The target, a metal-binding protein from Halobacteriales: MSFGDRPLRDRPIPYCMRKQELVYLHGLLRQIREYYEREHGEPVQTPGYDTCDVSPTAIHRSKADQEEAVLTLLAELTESMEGRHQMSPDAD

The starting binder, a nanobody (VHH): EVQLVESGGGLVQPGRSLTLSCAASGFTVSKAIMGWYRQAPGKQRELVAAILKNFKFYADSVKGRFTISRDNAKNSIYLQMNSLRPEDTALYYCAAYDMTSRNMYWGQGTQVTVSS

Co-folded model of the target and the binder:
């Protein structure tokens, strides 16, 4: 029932979320980013998410595309909110 | 097993206040994105407020009237709703995305009705 804490690189992400729940989470993260940008007066840098080119309402995109976008956005948003660019140690 | 239990809804007159509570079990609220959503009849469910780490986020329609808070010791979140209006009438849901398990959870909802 519980999922392990895996490193970010080269691992599957086991979860049981449906596509519509991924869409809700995706929208939540976009609303958080927009709000954060308004509070700070400048864009939040989410380059990996931007490359995914997936919007929360893109009904034609697969569950896997939504999942990649959501997880990438979450990681980049939380890094930005910590006030530092924690960079890329080892990407292997 | 994960549970989210909302309470505090009710019928109130416009301009009054309510406090919603959401008690979580099965995960730690400080390790989750916690939020309040609402759904009025015939509308899509919409985000009202959220808390991620130390940041609090509000929909434009409630900013300045509603306040989200988290109590880590009670593993709970709250929504203080002031200056309530009829358009705030909705079923309010507590929601969580637990970043450890990467799962999203929903409560059953608590009804808020604002009417003269």
């Amino acid at each position: 029932m519980s999922f392990g804490d895996r490193p970010l690189r080269d691992r599957p992400i086991p979860y049981c979320m449906r596509k519509q729940e991924l869409v809700y989470l995706h929208g939540l993260l976009r609303q958080i980013r927009e709000y954060y940008e308004r509070e700070h007066g400048e864009p939040v840098q989410t380059p990996g998410y931007d490359t995914c080119d997936v919007s929360p309402t893109a009904i034609h995109r697969s569950k896997a595309d939504q999942e990649e976008a959501v997880l990438t956005l979450l990681a980049e948003l939380t890094e930005s909110m910590e006030g530092r660019h924690q960079m890329s140690p080892d990407a292997d | 097993e994960v549970q989210l239990v909302e309470s505090g809804g009710g019928l109130v007159q416009p301009g009054r206040s309510l406090t919603l509570s959401c008690a979580a079990s099965g995960f730690t609220v400080s390790k989750a994105i916690m939020g309040w959503y609402r759904q009025a009849p015939g509308k899509q469910r919409e985000l009202v407020a959220a808390i991620l780490k130390n940041f609090k986020f509000y929909a434009d329609s409630v900013k300045g009237r509603f306040t989200i808070s988290r109590d880590n010791a009670k593993n709970s979140i709250y929504l203080q709703m002031n200056s309530l209006r009829p358009e705030d009438t909705a079923l309010y849901y507590c929601a969580a995305y637990d970043m450890t398990s990467r799962n999203m959870y929903w409560g059953q909802g608590t009804q808020v009705t604002v009417s003269s």

The site was largely helical and hydrophobic, with charged residues alongside. From the binder's CDR1, I33 rested on target L28. From CDR2, L52, F55 and F57 together covered target I32, Y35, Y36 and M81, while Y97, M99 and M104 of CDR3 covered target M17, L25 and L74. The framework took part too, with R45 and W106 against target Y24 and L47 against target L28 and Q31. Binder K53, D60 and K63 formed salt bridges with target E82, R38 and E39, respectively.

Residues are numbered sequentially along each chain, not by an antibody scheme. All structures and binding outcomes here were computed, not measured. Each step modified the current lead, meaning the best design so far, and only improvements were carried forward.

The first step combined F55Y, Y58L and R102V, and was predicted to impair binding. Y55 kept its contacts with target Y36 and M81 and added I32 and H85. Position 58 still only grazed target Y35, and V102 settled against target I13. Extra contacts evidently did not guarantee a better design, and no single mutation could be blamed.

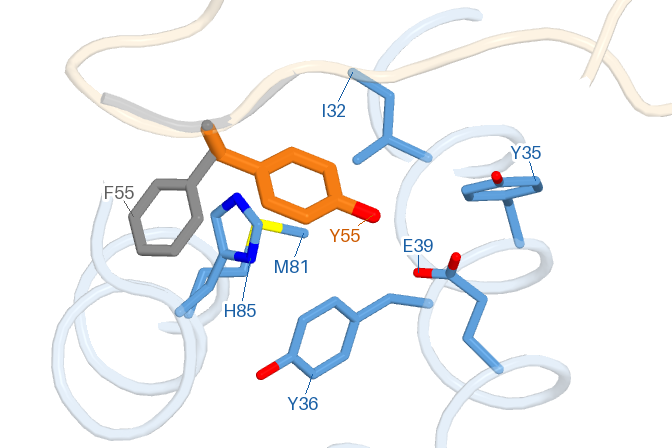
F55Y near target I32, Y36, M81 and H85, with the old binder laid onto the new pose, the old side chain in gray, the new one in orange and target residues in blue. These views use one predicted model apiece and draw its polar contacts as dashes; the description keeps to bonds found in a majority of the models.

I33W was predicted to bind far worse. The isoleucine had rested on target L28, whereas the tryptophan variant could not be placed reliably on the target. The double ring was probably too bulky for the space.

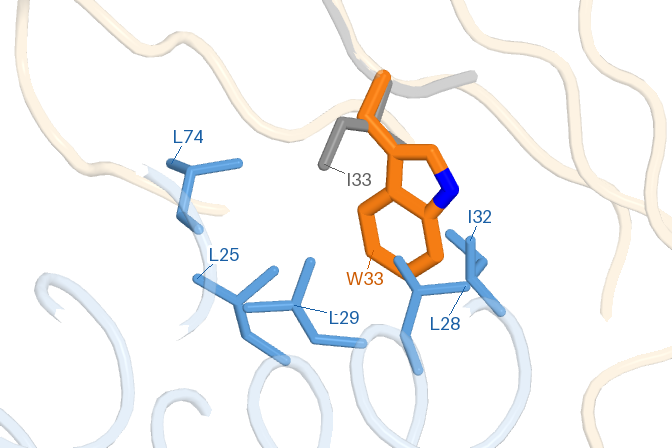
I33W laid onto the earlier pose, among target L25, L28, L29, I32 and L74.

Together, K53N, F57V and Y97M were predicted to impair binding severely, and no dependable complex emerged. The step removed the charge that paired with target E82, the ring against target I32, Y35 and M81, and the ring against target M17, L25 and L74. Any of these losses might have mattered.

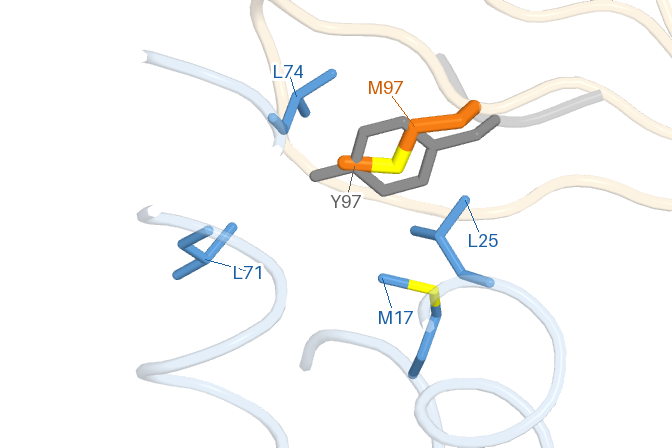
Y97M beside target M17, L25, L71 and L74.

M99N left predicted binding about the same and was not kept. Methionine had leaned on target L74, which the shorter, polar asparagine hardly reached. That contact seemed to contribute little.

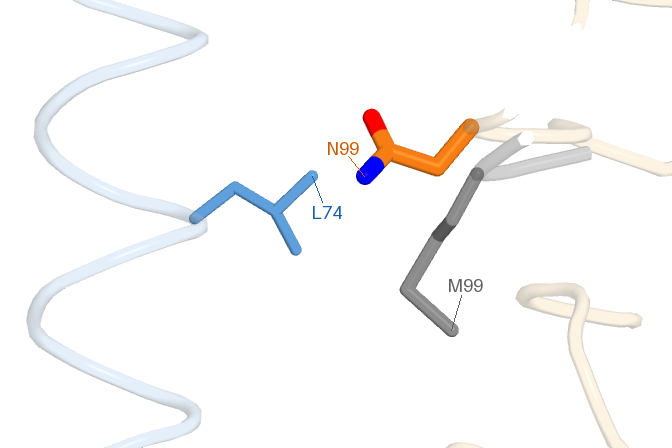
M99N next to target L74.

Y58M was predicted to improve binding and gave a new lead. Both side chains only brushed target Y35, so the local contact did not explain the gain. Elsewhere, binder Y37 now met target L28, and binder L52 reached target I32 and L74. A slimmer, flexible residue at 58 may have let the binding face settle more closely.

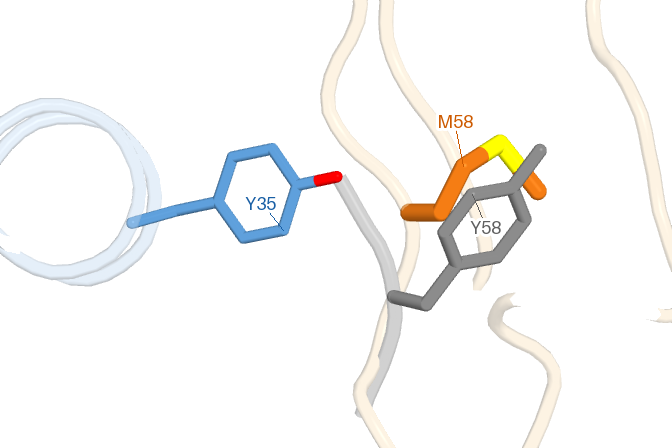
Y58M beside target Y35.

At the same position, M58W was predicted to bind much worse. Tryptophan also made only glancing contact with target Y35, but binder I33 and Y37 both came away from target L28. This suggested that bulk at the margin could unseat the middle of the interface.

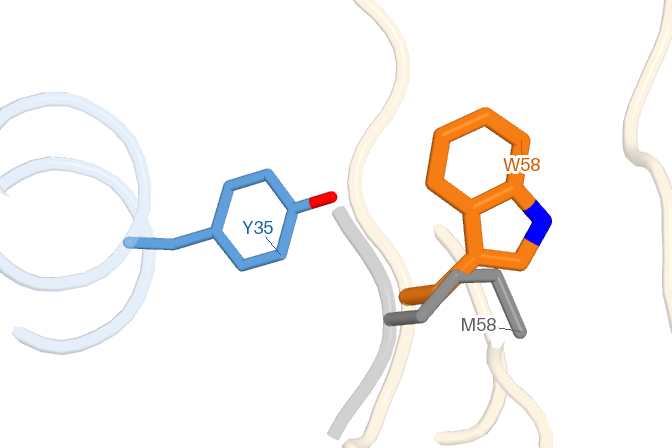
M58W beside target Y35.

F55W was predicted to bind better and joined the current lead. Tryptophan retained target I32, Y36 and M81 and exchanged Y35 for V44, its broader ring plausibly covering this hydrophobic patch more fully. Its neighbours adjusted as well. Binder A50 gained target L28 and I32, and binder K53 gained target M81, although binder L52 lost target I32, L74 and T78.

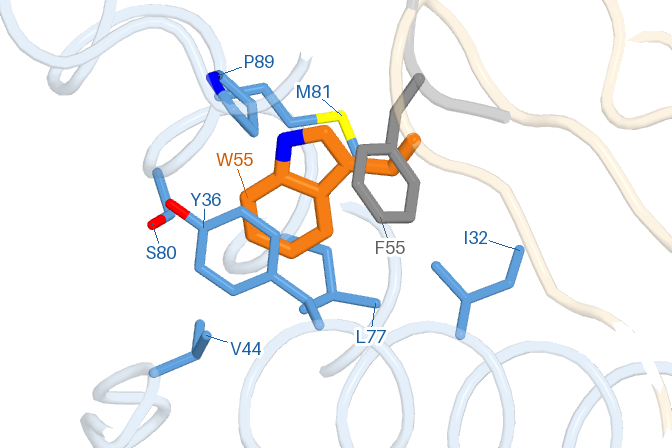
F55W among target I32, Y36, V44 and M81.

The combination of K53R, F57W and N103L was predicted to bind far worse, with no trustworthy placement on the target. In the current lead, K53 lay along target T78 and M81 and paired with E82, F57 sat against target Q31, I32 and Y35, and N103 skimmed target C16 and M17. Enlarging two already fitted residues may have crowded the interface, though neither change was tested alone.

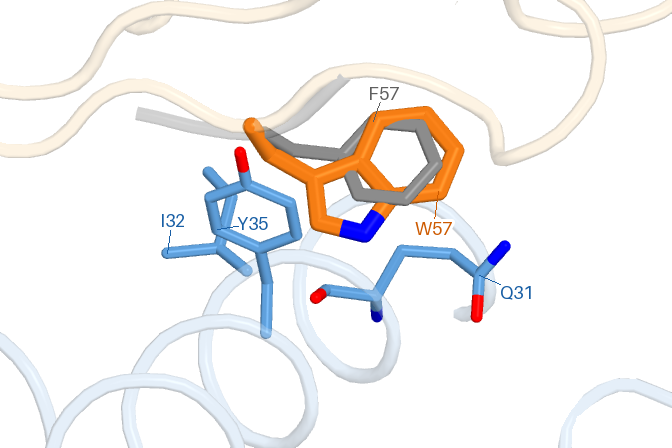
F57W laid onto the earlier pose, with target Q31, I32 and Y35.

The next step made I33M, K53N and W55G, and was predicted to impair binding greatly. The resulting pose was too uncertain to interpret. Glycine removed the whole side chain that had covered target I32, Y36, V44 and M81, a likely cost. However, the salt bridge to target E82 was also removed, and the residue facing target L28 and L74 was reshaped.

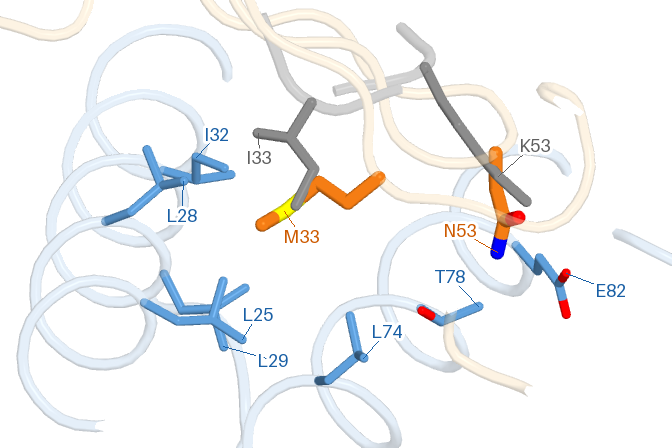
I33M and K53N with target L28, L74, T78 and E82.

With M104I alone, the binder was predicted to bind much worse. Methionine had touched target M17 and E21, while isoleucine kept only E21. Binder Y37, A50 and W106 also lost target L28, I32 and Y24, respectively. Both side chains are hydrophobic, so shape was the likely issue: isoleucine is shorter and branches next to the backbone.

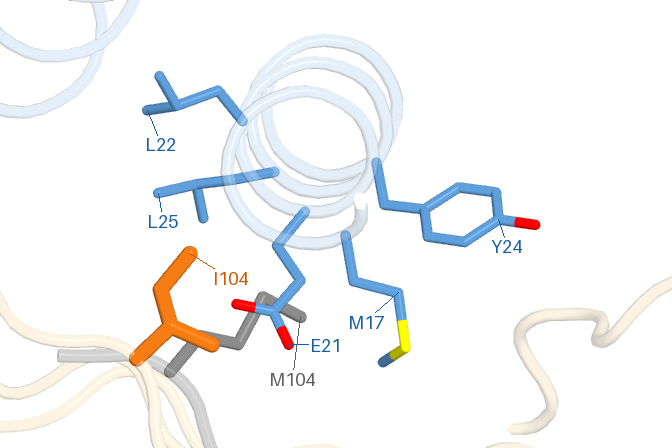
M104I near target M17, E21, Y24 and L25.

I33V, I51R and N103M together were predicted to improve binding, and all three entered the current lead. Where I33 had met target L28 and L74, the smaller V33 nestled among target L25, L28 and L29. R51 brushed target I32 from a position that previously had no stable contact. M103 made firmer contact with target C16, and binder L52 regained target L74. Better hydrophobic fit was a plausible cause, but the credit belonged to the set.

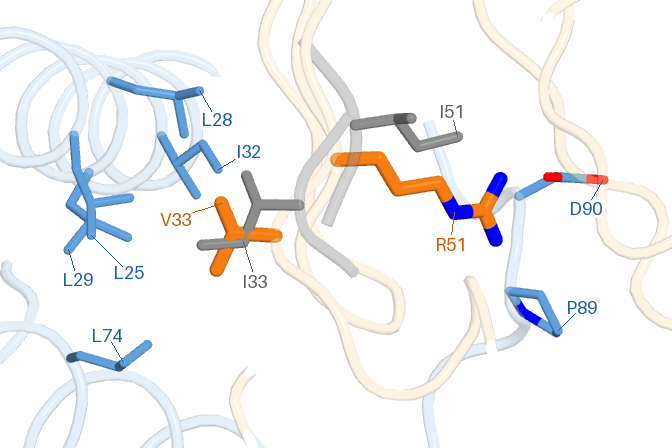
I33V and I51R with target L25, L28, L29, I32 and L74.

Introducing R51D, F57M and Y97V was predicted to impair binding heavily. D51 no longer reached target I32, M57 lost target Q31, and V97 kept target L74 but lost M17 and L25. The binder shifted, drawing V33 off its leucine cluster and onto target L74. New contacts from binder M99 to target A75 and from binder R102 to target L71 did not compensate. The two aromatic rings may have helped hold the binder's orientation, although the charge reversal at 51 could also have contributed.

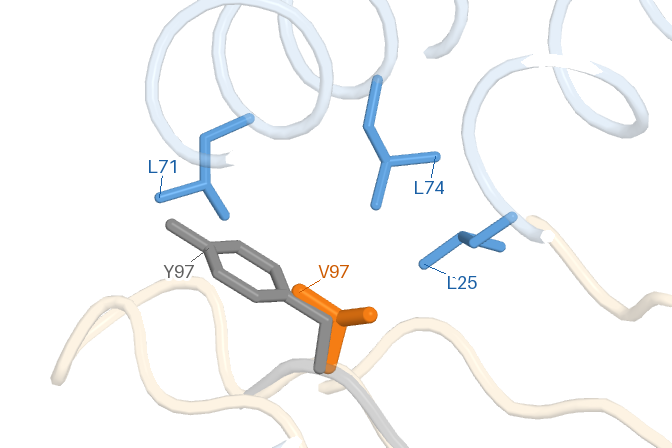
Y97V with target L25, L71 and L74, the old binder laid onto the new pose.

W55M was predicted to bind worse. Methionine held target I32, Y36 and M81 and found L77, but gave up V44 and R84, both of which tryptophan touched in the current lead. Binder L52 also traded target M81 for L77. A narrow hydrophobic chain apparently could not replace the broad ring.

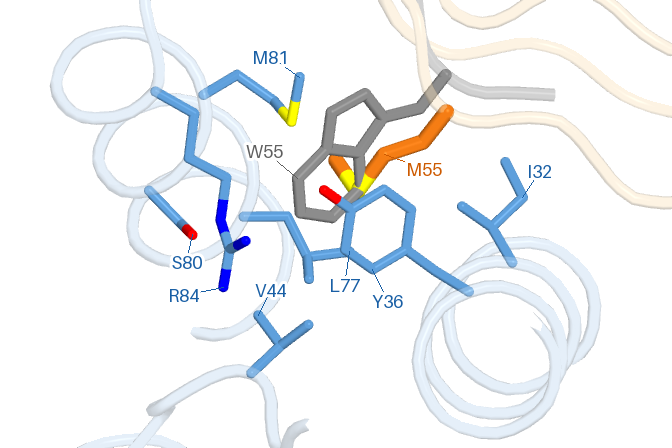
W55M among target I32, Y36, V44, L77, M81 and R84.

W55R was predicted to impair binding as well. Of tryptophan's partners, arginine retained only target Y36 and M81, while binder L52 picked up target L77. Despite its length, a charged side chain seemed poorly matched to this mostly nonpolar patch.

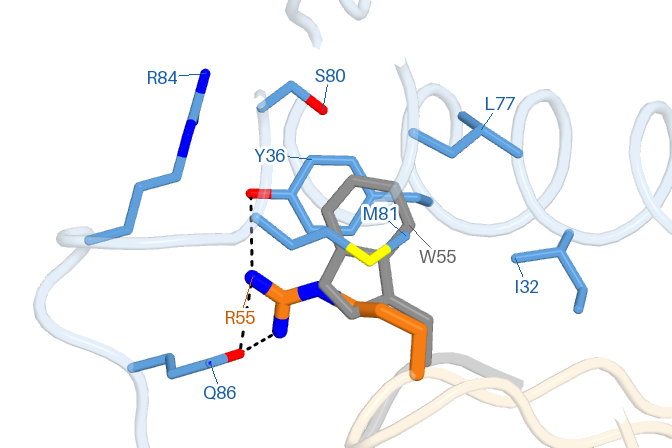
W55R near target I32, Y36, M81 and R84.

M58L made essentially no difference to predicted binding, so methionine stayed. By now M58 rested properly on target Y35, and leucine did likewise. Either medium-sized aliphatic residue appeared to suit this spot.

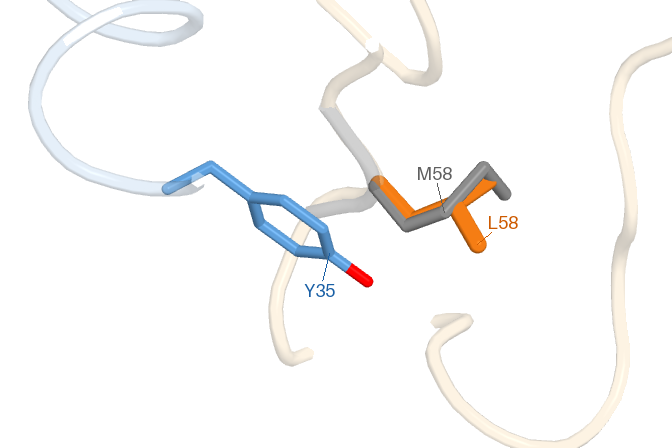
M58L beside target Y35.

The variant carrying V33I, R51S and Y97M was predicted to bind far worse and yielded no reliable pose. It enlarged the residue among target L25, L28 and L29, shortened the one grazing target I32, and removed the ring spanning target M17, L25 and L74. Every replacement of binder Y97 had fared very poorly, but always alongside other mutations, so its importance remained an inference.

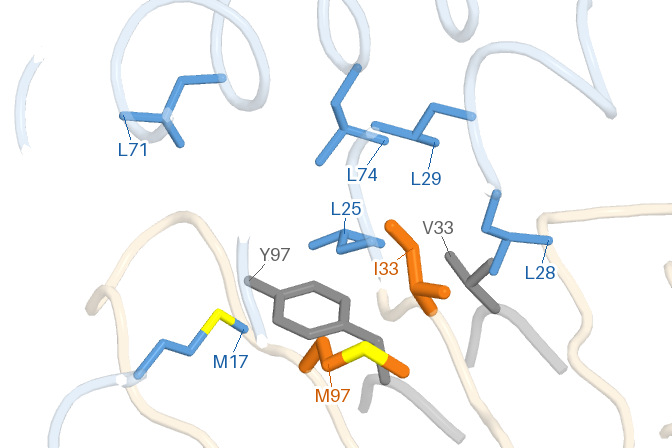
V33I and Y97M with target M17, L25, L28, L29 and L74.

A50L was predicted to impair binding drastically. Alanine's lone methyl group had already reached target L28 and I32, and the leucine variant found no convincing fit. Where so small a residue touches the target, there is probably little room to add atoms.

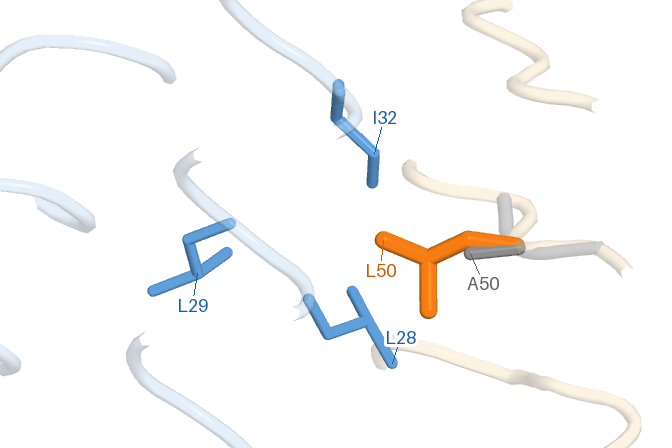
A50L laid onto the earlier pose, with target L28, L29 and I32.

With L52Y, F57R and Y105T, the binder was predicted to bind much worse, and its position on the target became uncertain. L52 had fitted against target L74, T78 and M81, and F57 against target Q31, I32 and Y35, whereas Y105 had no consistent partner. Added bulk at 52 or charge at 57 were plausible causes, but the step could not separate the three mutations.

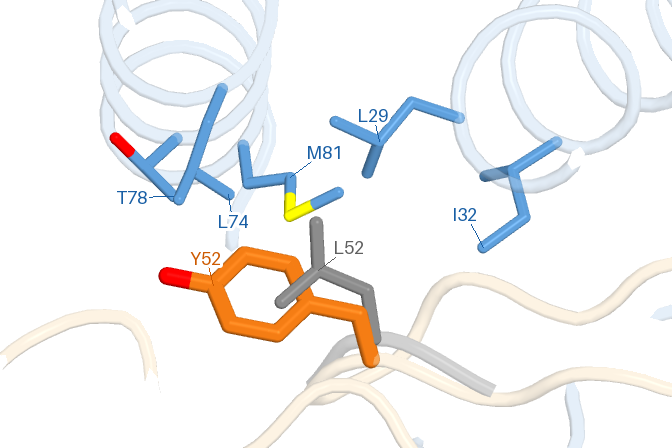
L52Y laid onto the earlier pose, near target L74, T78 and M81.

R51K, F57Y and R102H together were predicted to leave binding about unchanged and were not adopted. Y57 preserved the contacts with target Q31, I32 and Y35, K51 and H102 stayed marginal, and binder K56 gained target Y35. Position 57 thus seemed to tolerate a ring of similar size.

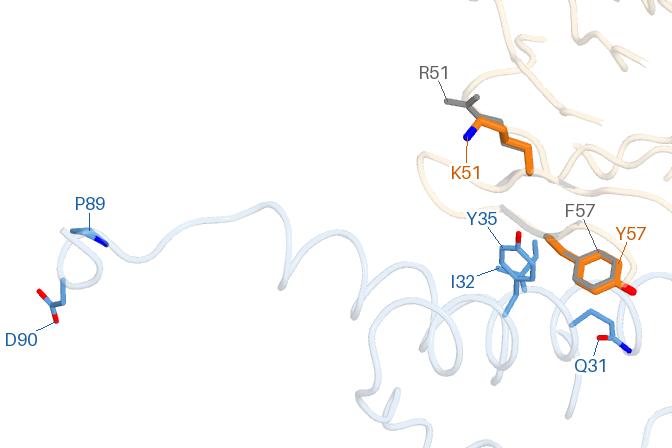
F57Y and R51K with target Q31, I32, Y35, P89 and D90.

The best design overall carried I33V, I51R, F55W, Y58M and N103M, and was predicted to bind far better than the starting nanobody, with a confidently modelled interface.

Its sequence: EVQLVESGGGLVQPGRSLTLSCAASGFTVSKAVMGWYRQAPGKQRELVAARLKNWKFMADSVKGRFTISRDNAKNSIYLQMNSLRPEDTALYYCAAYDMTSRMMYWGQGTQVTVSS

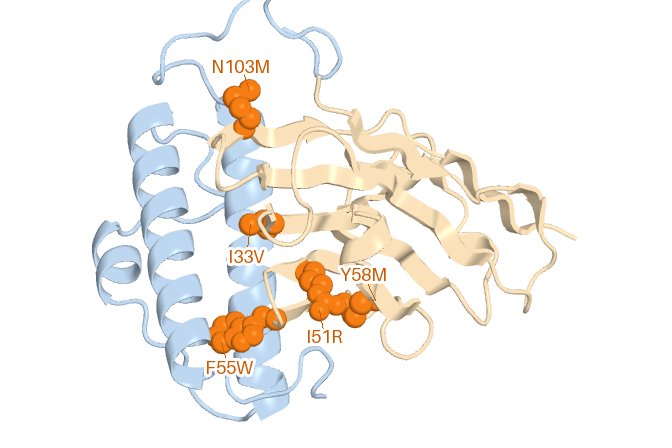
The whole final complex, with the target in pale blue, the binder in pale orange and side chains that differ from the start as orange spheres.

For this target, the predictions favored a hydrophobic binding face with side-chain size matched to each location. Facing target L25, L28, L29 and I32, they favored the small binder residues V33 and A50. On the patch formed by target I32, Y36, V44 and M81, they favored a broad tryptophan at binder position 55. Methionine or leucine suited position 58 beside target Y35, and unbranched methionine suited position 104 against target M17 and E21.

Less directly, the combined mutations supported keeping phenylalanine or tyrosine at binder position 57, tyrosine at 97 and leucine at 52. Framework residues Y37, R45, L47 and W106 completed the modelled face over target Y24, L28 and Q31, and binder K63 paired with target E39. Positions 99 and 102 appeared more forgiving. The predictions argued against bulky residues at 33 or 50, large rings at 58, a narrow or charged residue at 55, and branching near the backbone at 104.